User: The target is a SET domain-containing protein from Candidatus Amesbacteria.

Target sequence: MSSEDGLGIEVKYIANSAKGRGIFARRNFKRGDIIEVCPVLLIPPVDHKYLSQTVLDNYLFDWESEEDSVLLFGYGGLYNHSYTPNAQYIRDFNNKTMVVQAIKNIKEGQEIVFNYNGEPENNAPLDWIKKIE

Starting minibinder: MSVYVEGLDALSAARIFREVYEMFGDDDEANEEKISKAIEDALRQVAALIKNGMDPEEAIRSVLKEFREALS

Every structure and binding effect here is computed from a predicted interface, not measured.

What does A14D do? Binder A14, in helix 1, has a backbone hydrogen bond to target Q101.

Advisor: The modelled interaction gets much weaker, and the binder has no reliable placement. Aspartate probably brings too much bulk or charge for this spot.

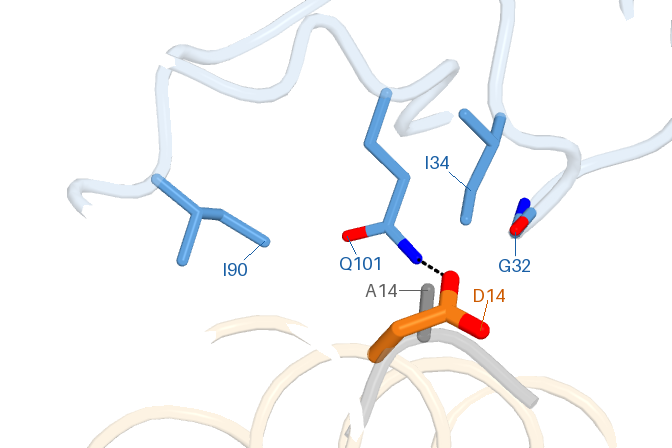
A14D beside target I34, I90 and Q101, with the old side chain gray, the new one orange and target residues blue. Throughout, dashed lines are the polar contacts of just the one model drawn; some don't hold up in repeat predictions, and the text doesn't count them.

User: And D9K with L11R? Binder loop residue D9 sits near the similarly charged target D92, while L11, in helix 1, rests against target I34 and V99.

Advisor: This variant scores far below the start, with its position uncertain. Arginine may suit that hydrophobic patch poorly, though either swap could be responsible.

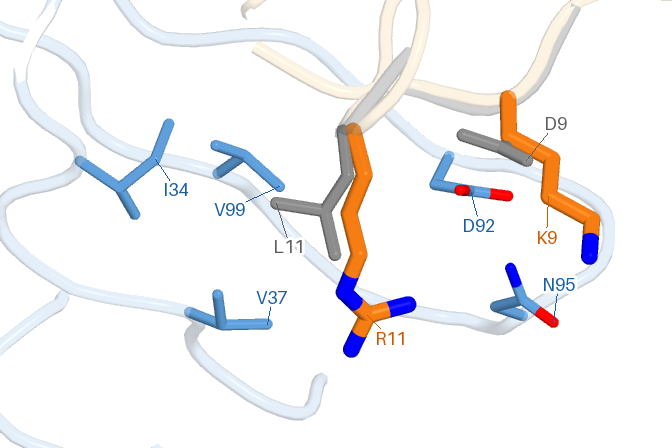
L11R and D9K overlaid on the earlier pose, near target I34, D92 and V99.

User: What about Y4L with D9N? Y4, on the binder's first strand, contacts target F93, and D9 neighbours target D92.

Advisor: The predicted effect is strongly negative, and no clear binding mode emerges. Losing an aromatic partner for target F93 could matter, as could altering the loop.

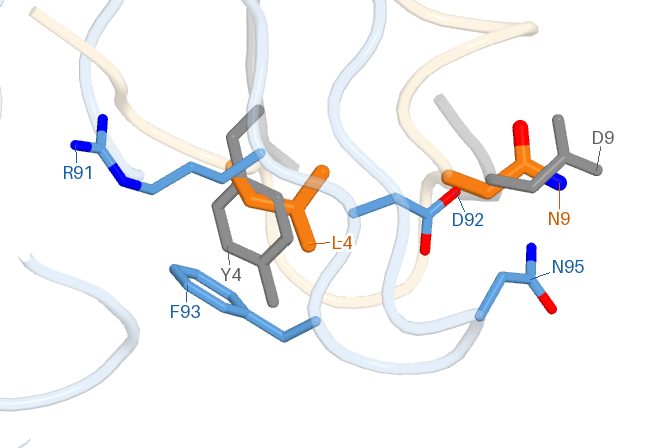
Y4L and D9N near target D92 and F93.

User: Binder R18, in helix 1, lies against target G32. How does R18L fare?

Advisor: It scores far below the start and cannot be placed reliably. Shorter, branched leucine may fail to cover the glycine as arginine's long, flexible chain does.

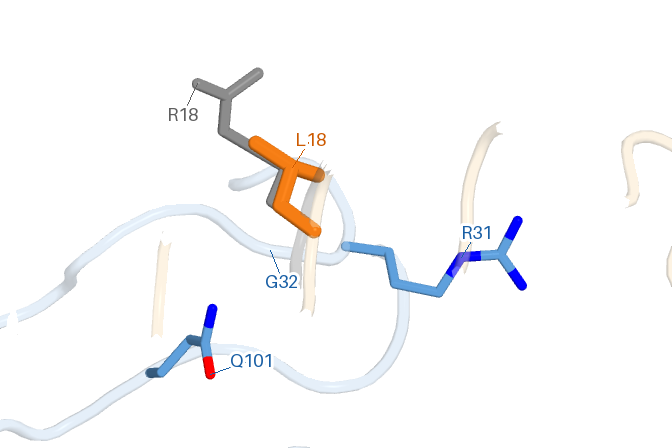
R18L near target R31, G32 and Q101.

User: Further along that helix, Y21 leans on target R31. What happens with Y21N?

Advisor: The prediction is essentially unchanged, so the start remains the working design. Asparagine keeps the contact and hydrogen-bonds to the side chain and backbone of target R31, which binder F17 now touches too. These gains may simply offset the lost ring.

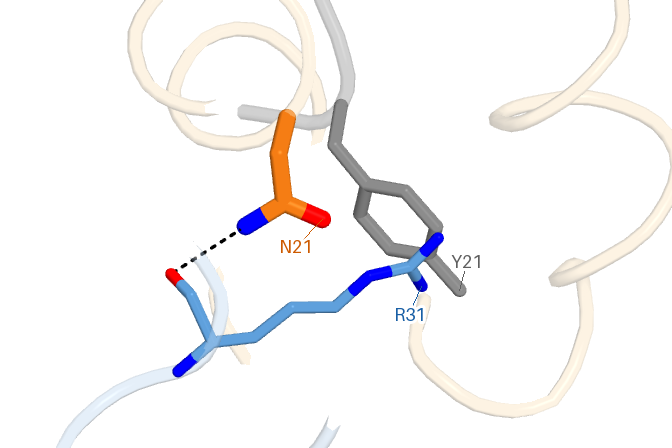
Y21N beside target R31.

User: And D28W? D28, in binder helix 2, has no consistent target contact.

Advisor: The modelled interaction gets stronger, and this becomes the working design. Tryptophan lies against target R31 and K104, whose long, positive side chains plausibly suit a broad aromatic ring.

The binder also shifts. Its M1 and V3 gain backbone hydrogen bonds with target N115 and Y89, respectively, and its S2 bonds to target R91. Meanwhile V3 leaves target Q88, and F17 leaves target Q101 and I103. Some of the benefit may come from this repositioning.

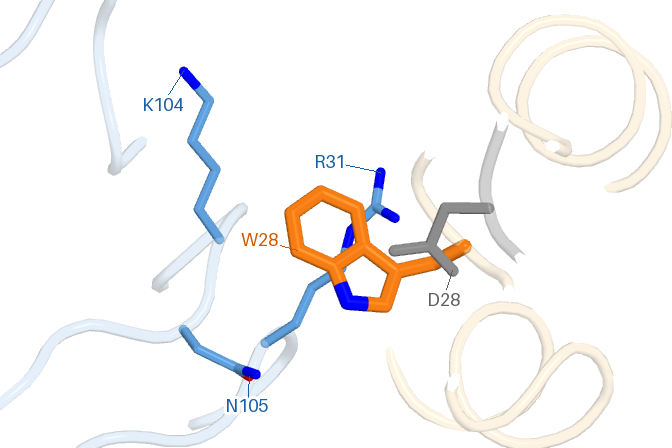
D28W near target R31, K104 and N105.

User: What of S2A with E32W? Binder S2 has that bond to target R91, and E32, in helix 2, forms a salt bridge with target R31.

Advisor: The pair scores far below the working design, without a dependable pose. Each swap removes a polar partner for a target arginine, so either loss might explain the drop.

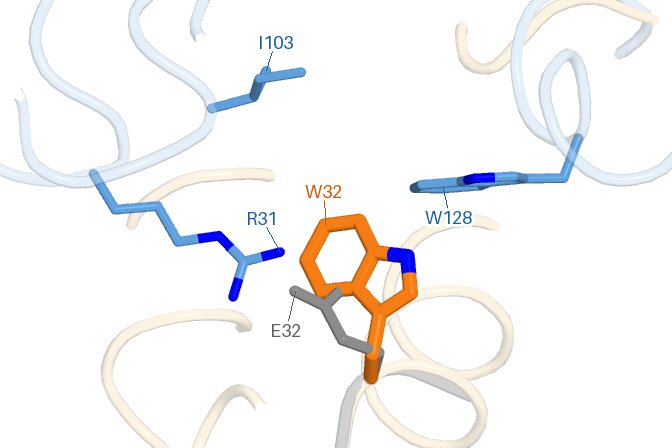
E32W overlaid on the earlier pose, near target R31, I103 and W128.

User: Binder A10, in helix 1, nestles among target I90, D92 and V99, with a backbone hydrogen bond to that aspartate. What does A10L do?

Advisor: It has a large negative predicted effect, leaving the pose unresolved. The niche is probably too tight for leucine.

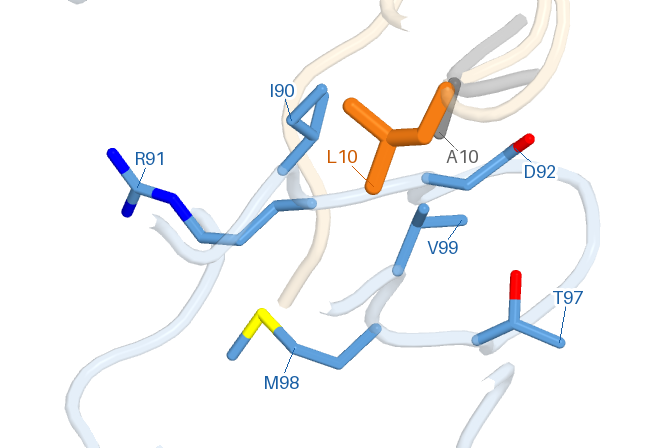
A10L overlaid on the earlier pose, among target I90, D92 and V99.

User: Suppose that alanine changes through A10G, together with V3A? Binder V3 pairs its backbone with target Y89 and R91 and touches target I90 and I129.

Advisor: The modelled interaction gets far weaker. G10 keeps the backbone bond but loses the packing, while A3 loses its strand pairing and only grazes target I129. Binder L11 gains target I34, but binder M1, S2 and Y21 lose contacts with target N115, R91 and G32, respectively. Both swaps strip away nonpolar surface, a likely cost, though their shares are unknown.

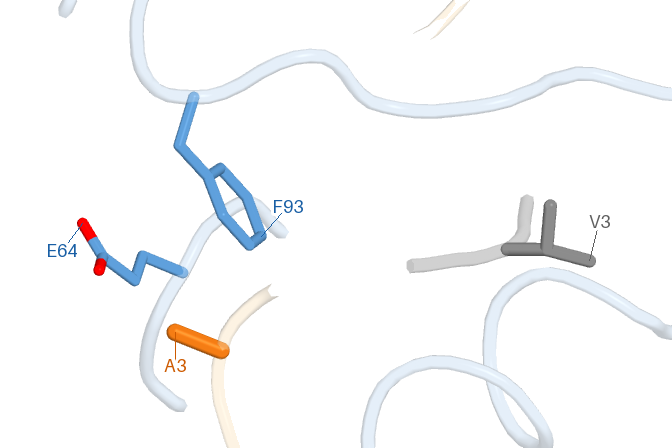
V3A with the old binder overlaid on the new pose, showing target E64 and F93.

User: How about V3I at the same strand position, plus I35E? I35, in binder helix 2, only brushes target R31.

Advisor: This variant scores far above the working design and replaces it. I3 keeps the strand pairing and the contact with target I90, though not I129. E35 forms a salt bridge with target R31, and binder R44 loses contact with target I132. The new charge pair is an appealing explanation, but neither swap is tested alone.

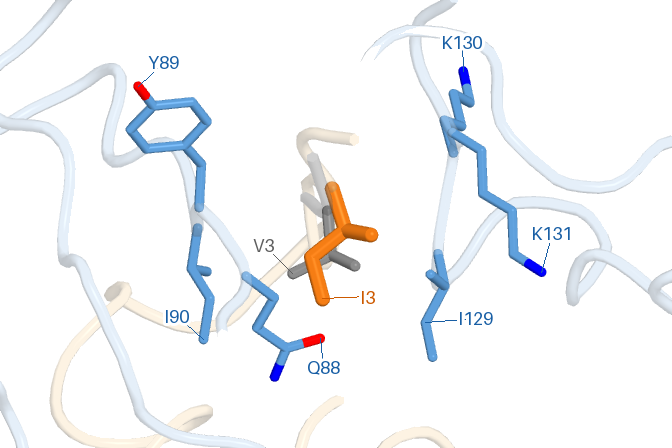
V3I near target Y89, I90 and I129.

User: What does A10Y do in the alanine's niche among target I90, D92 and V99?

Advisor: The predicted effect is sharply negative, with no trustworthy placement. Alongside the leucine and glycine variants, this suggests a space that fits about one methyl group.

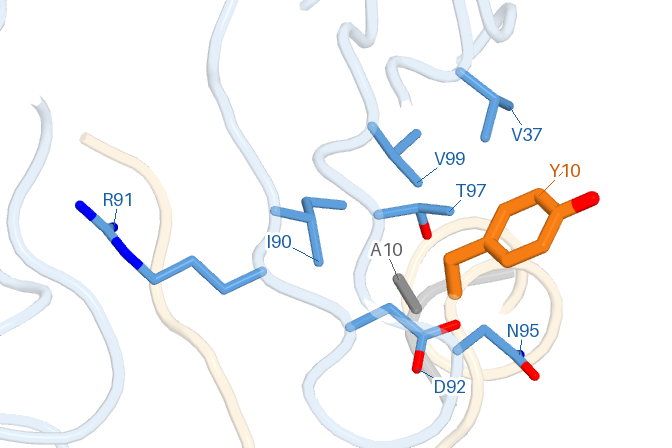
A10Y among target I90, D92 and V99.

User: And A14H, where the binder's backbone bonds to target Q101?

Advisor: The modelled interaction weakens greatly, and the pose becomes uncertain. Histidine and aspartate are both larger and more polar than alanine, so crowding or poorly accommodated polarity could explain both results.

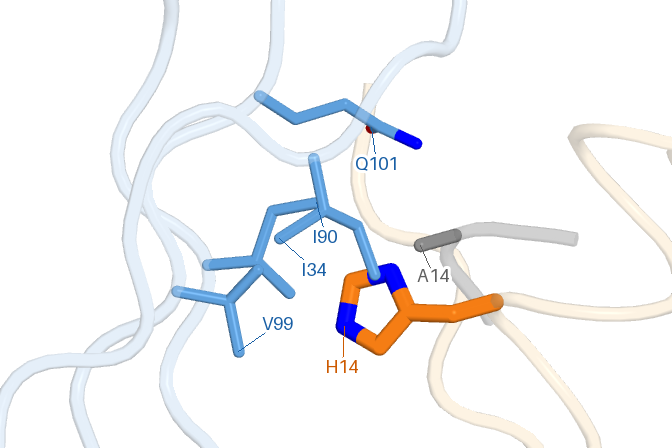
A14H near target I34, I90, V99 and Q101.

User: What comes of A13V with D26E? A13, in binder helix 1, just reaches target I90, and loop residue D26 has no lasting target contact.

Advisor: The predicted effect is positive, and both swaps join the working design. V13 sits against target I90, while E26 still has no steady partner. Binder A14 gains target I34, and binder E6 approaches the like-charged target E133. Binder L11 and F17 lose target V99 and I90, respectively. Fuller hydrophobic contact from valine may help, although the pair does not isolate it.

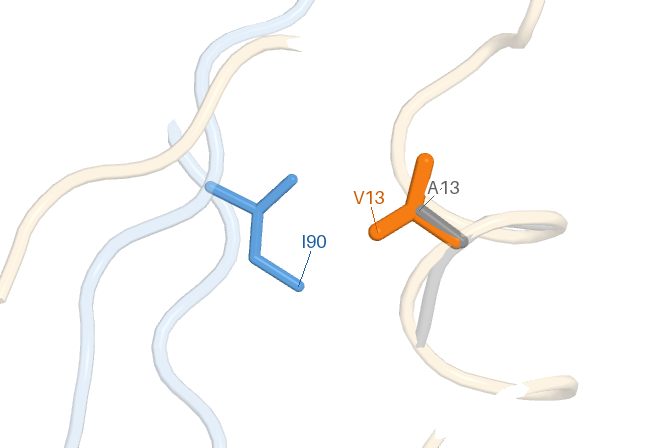
A13V beside target I90.

User: Binder Y4 now touches target F93 and K131 and pairs its backbone with target K130 and I132. What about Y4F?

Advisor: It scores about level with the working design, so tyrosine stays. Phenylalanine preserves all those contacts, suggesting that the hydroxyl adds little.

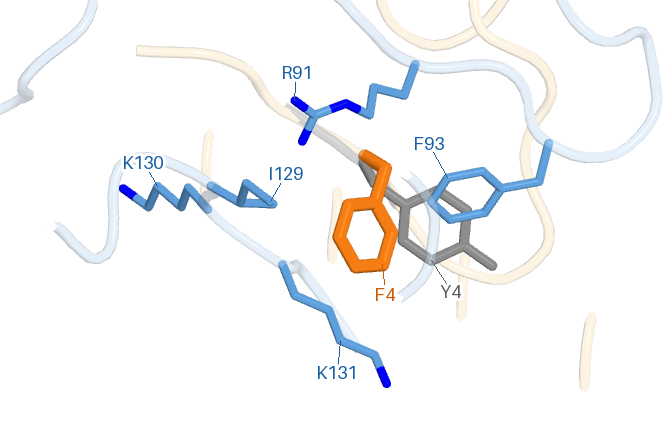
Y4F near target F93, K130 and K131.

User: And D9H with E35Q? Binder D9 remains near target D92, and E35 has its salt bridge to target R31.

Advisor: The modelled interaction gets much weaker, with no convincing pose. Neutral glutamine cannot keep the salt bridge, which may be costly. Yet every variant replacing D9 also fares badly, always with a second swap, so that aspartate might have a role its contacts do not reveal.

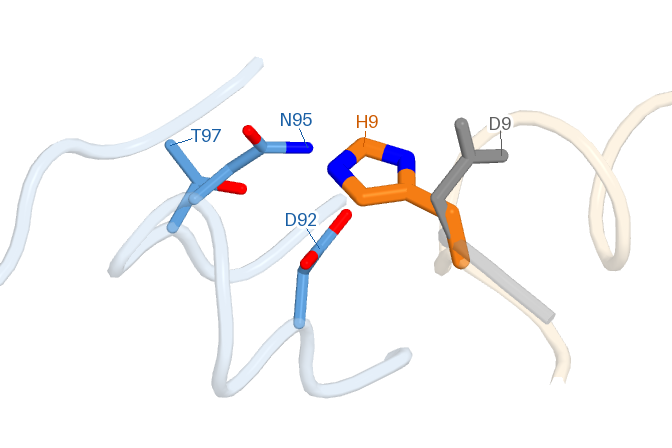
D9H overlaid on the earlier pose, near target D92, N95 and T97.

User: What about Y21F with R44S? Binder Y21 lies against target R31, G32 and I103. R44, in helix 2, touches target E133 and hydrogen-bonds to its backbone.

Advisor: The predicted effect is roughly neutral, and neither swap is kept. F21 retains the ring's contacts, while S44 has no regular target partner. The hydroxyl and the arginine's contacts both appear dispensable, unless opposing effects cancel.

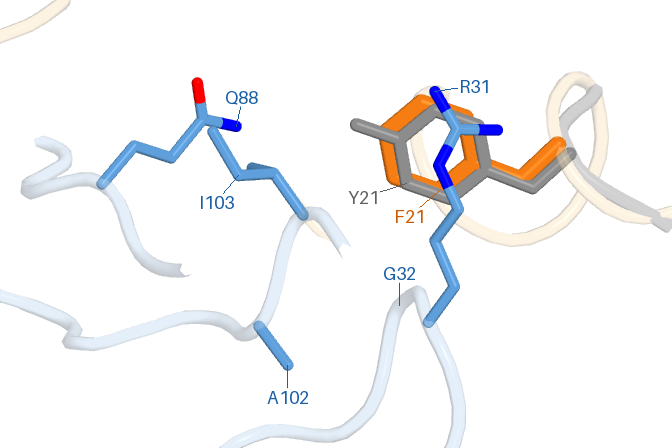
Y21F near target R31, G32 and I103.

User: Which design is best overall?

Advisor: The one carrying V3I, A13V, D26E, D28W and I35E. It scores far above the start, and its interface is predicted with confidence.

Final sequence: MSIYVEGLDALSVARIFREVYEMFGEDWEANEEKESKAIEDALRQVAALIKNGMDPEEAIRSVLKEFREALS

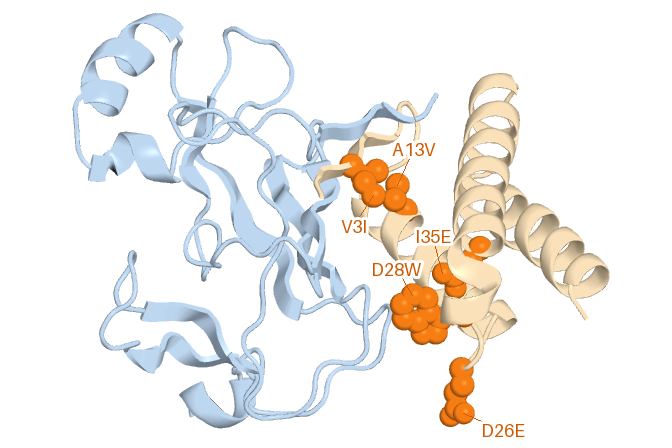
The whole final complex, with the target pale blue, the binder pale orange and side chains that differ from the start as orange spheres.

User: What does this target want from a binder?

Advisor: The predictions favor a binder strand whose residues 2 to 4 pair with the target backbone at Y89, R91, W128, K130 and I132. A branched hydrophobic side chain suits position 3, and either tyrosine or phenylalanine suits position 4, against target F93.

In helix 1, they favor alanine at 10 and 14, probably valine at 13 against target I90, and arginine at 18 over target G32. Position 21 is more tolerant. In helix 2, they favor tryptophan at 28 against target R31 and K104, and probably a negative charge at 35 to pair with that arginine.

They argue against larger side chains at binder positions 10 and 14, and against leucine at 18. On the less certain evidence of paired swaps, they also discourage shrinking 3 or 10, losing the ring at 4, putting arginine at 11, or replacing S2, D9, E32 or E35.